Side-chain replacements in a minibinder against a phage minor tail protein

The target was a minor tail protein, or possibly one domain of it, from an unclassified member of the Caudoviricetes, the tailed phages. Its site was a largely hydrophobic patch of strands, bordered by loops and charged side chains. All structures and outcomes here came from computer prediction, and real binding may differ.

Target sequence: MAALTTKVLSDDGSAPTLAAANATDTAQVGNGLNTFLVYRNTGSAGSATATITPPGKTSYGVNLPPKTITVPTSGEAWVPLRREYADETGRASITHAGAGLGDLKVAVVRVG

Starting binder sequence: SSPAERYRRMKNVRRRFQRRLEERMREFEEREERGEDLRELEEEFMEEMAKEAREMWDLWAEAS

Structure prediction before any mutation:
Amino acid sequence: MAALTTKVLSDDGSAPTLAAANATDTAQVGNGLNTFLVYRNTGSAGSATATITPPGKTSYGVNLPPKTITVPTSGEAWVPLRREYADETGRASITHAGAGLGDLKVAVVRVG
Amino acid sequence: SSPAERYRRMKNVRRRFQRRLEERMREFEEREERGEDLRELEEEFMEEMAKEAREMWDLWAEAS
């Protein structure tokens, strides 16, 4: 498990770098409208999945549904980090799986 | 494109993103105060904003 660092996109002209995804990672959600997970699957072993598990419940007491994203080989995905994903510390919990996990790269980006 | 042109373009995309974000935050706050369900609206907005964030990323990558 690793706490992913937020990379701020600004006028500075510095490109963020992607890091190897772990089986479990966390990311700061922020205000829920300007922060994204960015995935690239750089290998050919197969698809990788990312699953975000919100901590809260519906008004009926049922767990909020997980958000699942599939990143195919040579694929990319941009996943909004929404307010409902945040725990009491403001972080979302993400699990990663699939044949492509070993080739999955991730960054957390926020438009600053 | 030149480094100066890329910088100007990055500034323009970022300003547009922030302007749209500020406008939508105000609108969503007002709608929440009225008790409206924002889930679908927020999802649509975030999908649009992801495209703009990707444009900024691509401009950074070109500058590297």

The 64-residue binder lay across the site on two helices. The first ran from target Asp11 past Val111 to Leu33, while the second passed Arg82, Phe36 and Trp78. Each trial made replacements in the reference, the best design so far, which at first was the starting binder.

1. K11R, F17Y and R54H together ranked lower than the reference. Binder Tyr17 gained a hydrogen bond to the backbone of target Leu33 but left Asn34, and His54 replaced a salt bridge to target Glu76 with a hydrogen bond. Arg11 touched target Asp11 as lysine had. Elsewhere, the binder's hydrogen bonds to the Gly112 backbone disappeared.

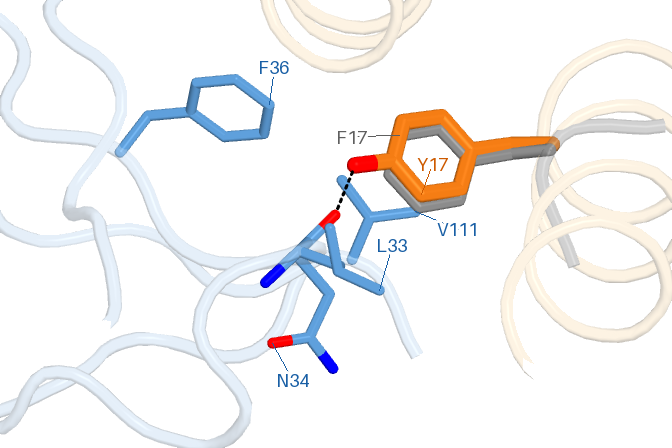
F17Y beside target Leu33, Asn34, Phe36 and Val111, with the old side chain gray, the new one orange and target residues blue. Dashes in these pictures mark polar contacts in a single prediction; some don't hold up in repeat predictions, and the text doesn't count them.

2. With E32Y, M46W and M49W, predicted binding was reduced. Both tryptophans found partners, binder Trp49 hydrogen-bonding to the target Leu33 backbone and Trp46 shifting from Gly32 and Phe36 toward Arg82. However, Tyr32 gave up the salt bridge to target Arg83, and binder Arg14 lost its bridge to Asp11. The added bulk apparently did not compensate.

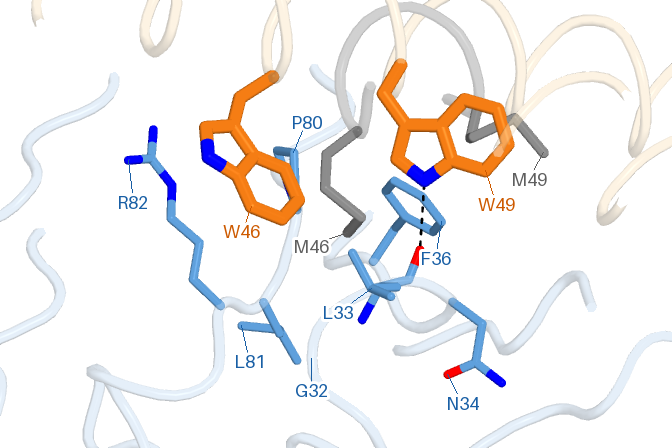
M46W and M49W with target Leu33, Phe36, Pro80 and Arg82.

3. The pair Q18S and M46I came out behind in the prediction. Binder Gln18 had hydrogen-bonded to the backbone of target Val111 and Gly112, which serine was probably too short to reach. Branched Ile46 kept target Leu33 and Pro80, exchanging Gly32 and Phe36 for Arg82.

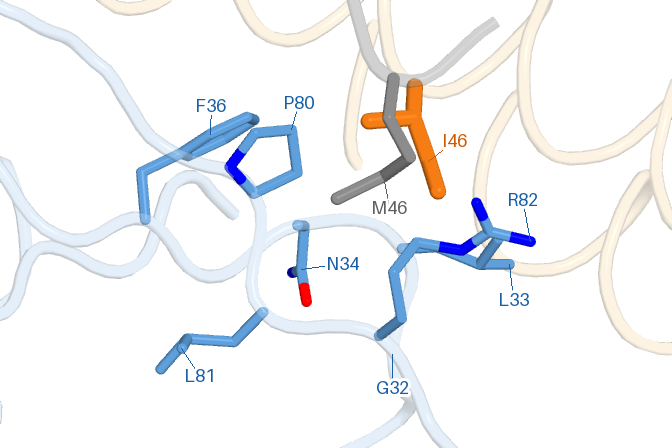
M46I among target Gly32, Leu33, Phe36, Pro80 and Arg82.

4. F17K, R54E and A63V were predicted to destabilize the complex severely. The binder could not be placed reliably, so no new contacts could be read. Plausibly, lysine suited the hydrophobic target Phe36 and Val111 poorly, and glutamate repelled target Glu76, the former partner of binder Arg54.

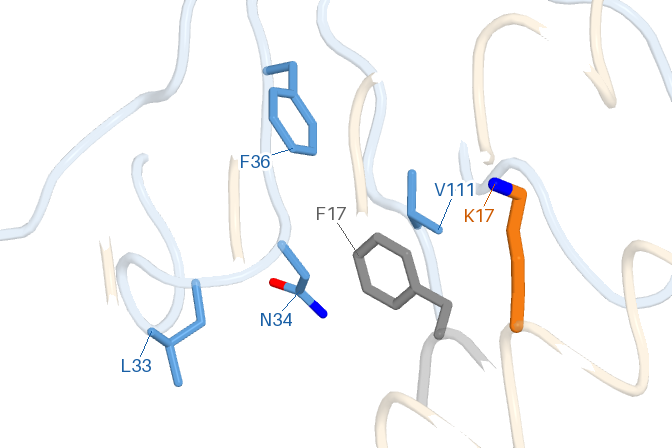
F17K with target Asn34, Phe36 and Val111.

5. Combining Q18N, A50V and W57L was expected to reduce affinity. Binder Asn18, a carbon shorter than glutamine, lost the backbone hydrogen bonds. Val50 added a contact with target Trp78, whereas Leu57 covered less than tryptophan, reaching Leu9 but leaving Leu18, Val38, Ala107 and Val109. The separate effects could not be distinguished.

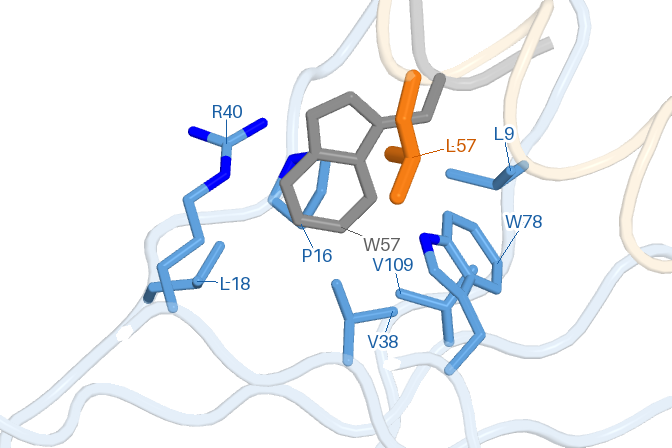
W57L near target Leu9, Pro16, Val38 and Trp78.

6. L21I, M46F and M56W ranked far lower. No trustworthy arrangement of the complex emerged. The original binder residues had rested against target Leu33 (positions 21 and 46) and Leu9 and Val111 (position 56), so rigid rings in place of flexible methionines may have crowded the interface.

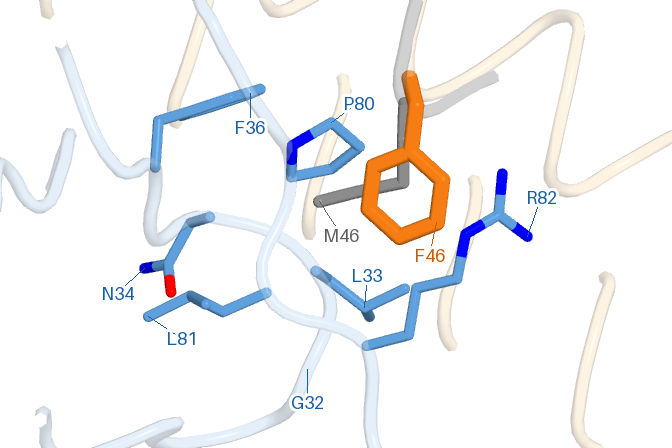
M46F with target Leu33, Phe36 and Pro80.

7. Predicted binding fell with F17A and R54Y. Binder Phe17 had covered target Asn34, Phe36 and Val111, but alanine only grazed Val111. Binder Met49 picked up contacts with that exposed surface, yet Gln18 lost its backbone hydrogen bonds. Tyr54 stayed on target Trp78 without the salt bridge to Glu76.

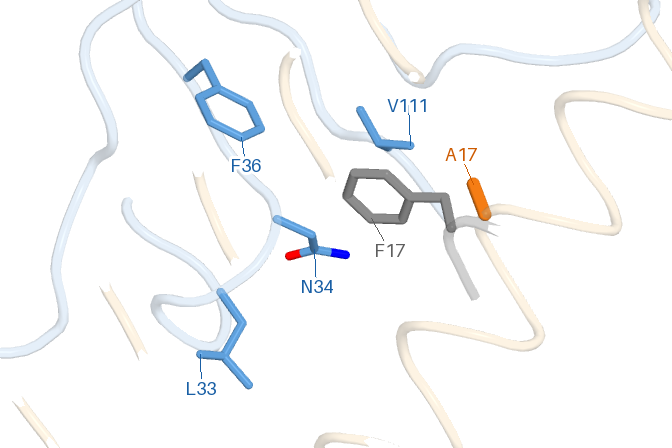
F17A facing target Phe36 and Val111.

8. R14K, F17M and M49R came out far behind in the prediction. Binder Lys14 kept its positive charge but hardly reached target Asp11, suggesting that arginine's length and broad guanidinium group mattered. Met17 retained only target Val111. Arg49 hydrogen-bonded to the backbone of target Leu33 and Val111, while the hydrogen bonds from binder Gln18 were lost.

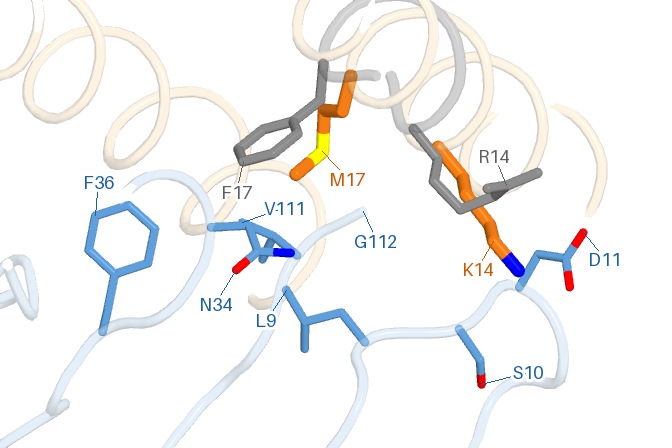
R14K and F17M with target Ser10, Asp11, Phe36 and Val111.

9. E42Q with E43R was predicted to destabilize the complex. The binder's glutamates had formed salt bridges with target Arg83 and Arg82, respectively. Neutral Gln42 lay against target Leu33 instead, and Arg43 put a positive charge beside Arg82, probably turning attraction into repulsion.

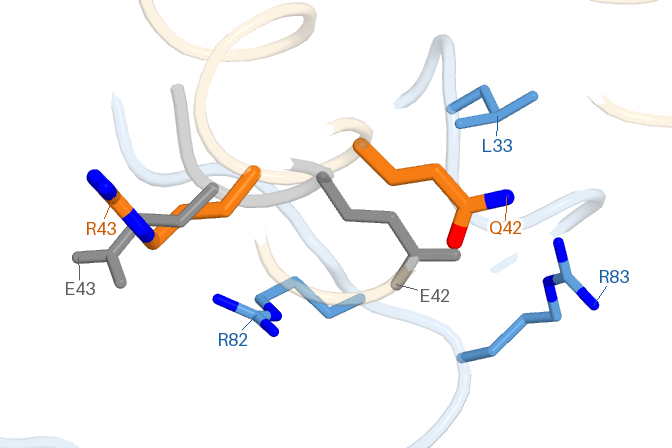
E42Q and E43R near target Leu33, Arg82 and Arg83.

10. The design carrying K11R, F17L and A53F ranked lower. Binder Phe53 reached beyond alanine's partners, target Phe36 and Trp78, to Leu9, Val109 and Val111. Meanwhile Leu17 lost target Asn34 and Phe36, and Arg11 stayed on Asp11. A packing gain at one position may have been outweighed by a loss at another.

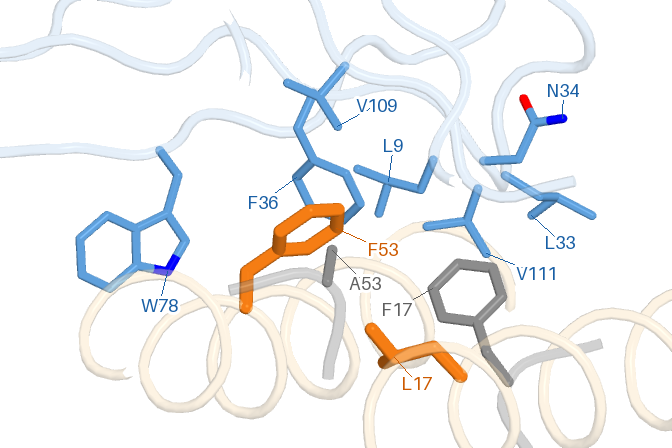
A53F and F17L with target Phe36, Trp78, Val109 and Val111.

11. Y7T, Q18L and E42L lowered the expected affinity. Binder Thr7 scarcely touched target Asp11, Leu18 met Val111 without any side-chain group for hydrogen bonding, and Leu42 could not pair with Arg83. Binder Arg14 also lost its salt bridge, so polar anchoring weakened at both ends of the site.

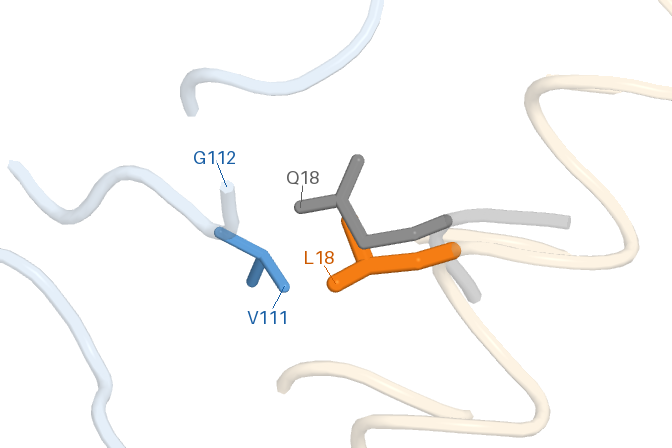
Q18L beside target Val111 and Gly112.

12. Y7G, K11Y and R54I came out behind in the prediction. Binder Gly7 no longer contacted target Asp11, and Tyr11 only brushed it. Ile54 kept target Trp78 but had no charge for Glu76. Glycine may also have loosened the first helix, where Phe17 lost contact with target Phe36.

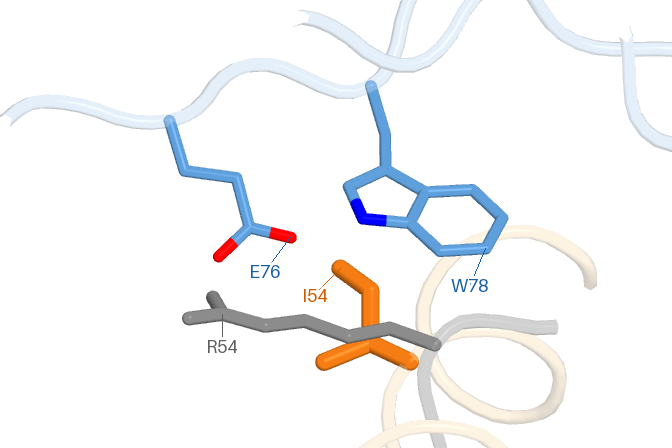
R54I with target Glu76 and Trp78.

13. A53F, W60Y and A63V ranked higher and became the new reference. Binder Phe53 spread over target Phe36, Val38, Trp78, Val109 and Val111, this time with Phe17 retained. Tyr60 preserved the hydrogen bond to the target Ser10 backbone and reached Leu9, while Val63 met Gly13. Fuller hydrophobic packing was a likely benefit, though Phe53 and Val63 had each appeared in a losing combination and no replacement was tested alone.

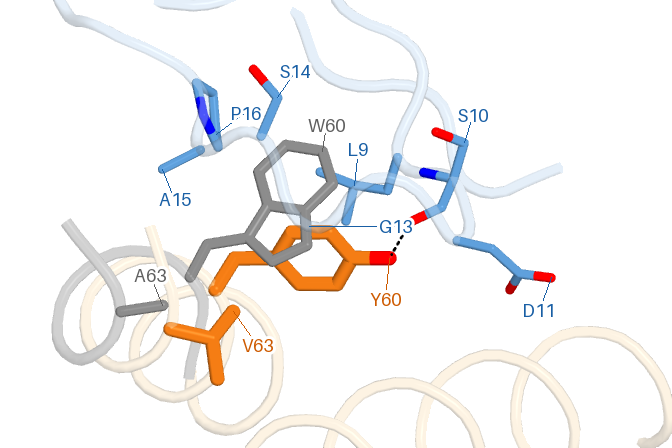
W60Y and A63V along target Leu9, Ser10, Gly13 and Ala15.

14. Against this reference, R14N, F17W and E42M sharply reduced predicted binding. Binder Asn14 hydrogen-bonded to the target Ser10 backbone but gave up the salt bridge to Asp11. Trp17, despite its size, left target Phe36 and barely met Val111. Met42 traded salt bridges with target Arg82 and Arg83 for packing against Leu33.

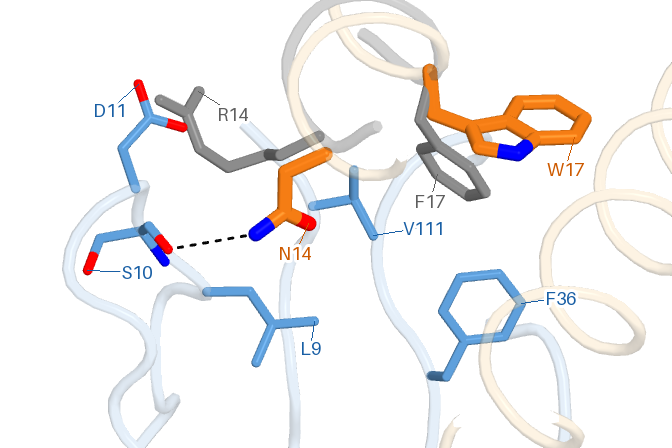
R14N and F17W with target Ser10, Asp11, Phe36 and Val111.

15. L21A, M56L and W57L were predicted to stabilize the complex and were carried forward. The contacts did not explain the gain. Binder Ala21 only skimmed target Leu33, Leu56 kept Leu9 and Val111, and Leu57 retained just Pro16 and Val38. Unlike in trial 5, binder Gln18 was intact and Phe53 covered target Val38, Trp78 and Val109, perhaps making the tryptophan dispensable.

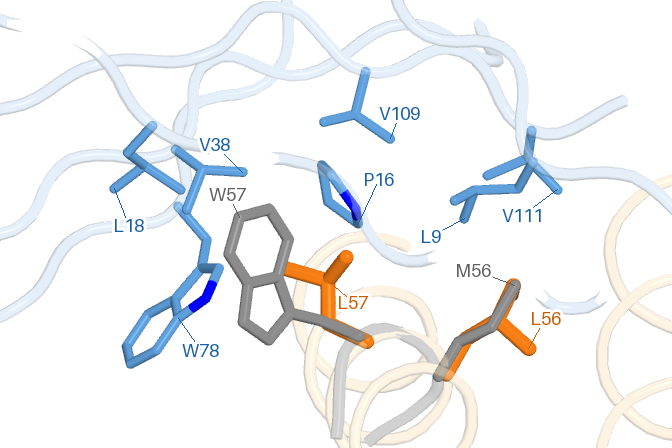
W57L and M56L with target Leu9, Pro16, Val38 and Val111.

16. With M46A and R54K, predicted binding improved again, giving the next reference. Binder Ala46 kept only target Pro80, and Lys54 rested on Trp78 as arginine had. New contacts joined binder Arg24, Met25 and Arg39 to target Leu33, Arg83 and Pro65, respectively. The smaller residue at 46 may have let this end of the binder settle closer.

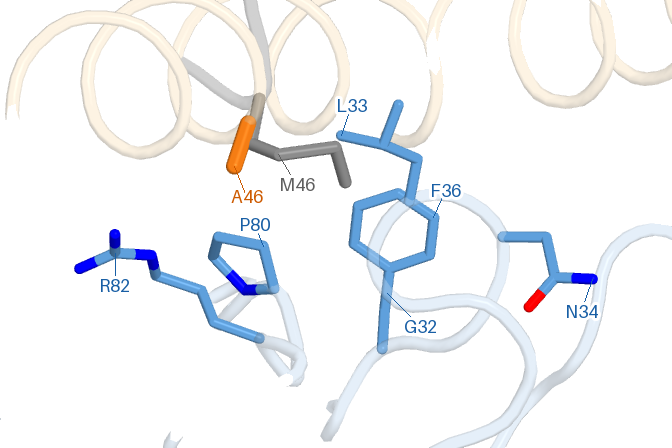
M46A among target Leu33, Phe36, Pro80 and Arg82.

17. Y7F, Q18D and L56M ranked far lower. Lacking a hydroxyl, binder Phe7 lost the hydrogen bond to the target Asp11 backbone and shifted to Asp12. Asp18 lost the hydrogen bond to target Gly112, and binder Arg14 lost its salt bridge. Met56 kept leucine's partners, so the polar losses seemed the likelier cause.

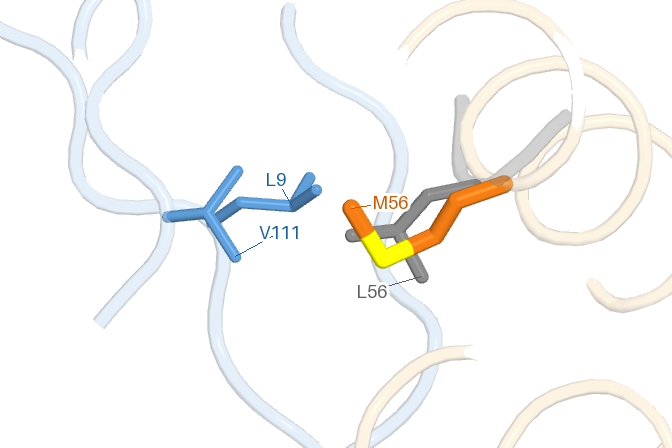
L56M beside target Leu9 and Val111.

The best design was that of trial 16, which ranked far higher than the start and had a confidently predicted interface. It carried L21A, M46A, A53F, R54K, M56L, W57L, W60Y and A63V.

Final binder sequence: SSPAERYRRMKNVRRRFQRRAEERMREFEEREERGEDLRELEEEFAEEMAKEFKELLDLYAEVS

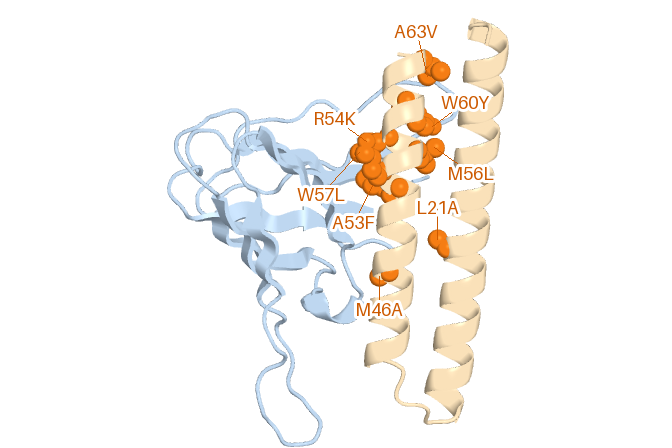
The final complex, with the target pale blue, the binder pale orange and the side chains that differ from the start as orange spheres.

For this target, the predictions favored a hydrophobic center held between polar anchors, although every trial combined replacements and single-position preferences remained inferences. In the center, they favored binder Phe17 against target Phe36 and Val111, Phe53 across the strands, and leucines at 56 and 57. Small alanines suited binder positions 21 and 46, and lysine suited 54, beside target Trp78.

At one end, the preferred binder offered Tyr7 and Arg14 to target Asp11, Tyr60 to the Ser10 backbone, and Gln18 to the Gly112 backbone. At the other, it placed glutamates at 32, 42 and 43 near target Arg82 and Arg83, with Met25, Phe28 and Phe45 around Leu33. The predictions argued against replacing binder Arg14, Phe17 or Gln18, putting a ring at 46, or removing or reversing the negative charges facing the target's arginines.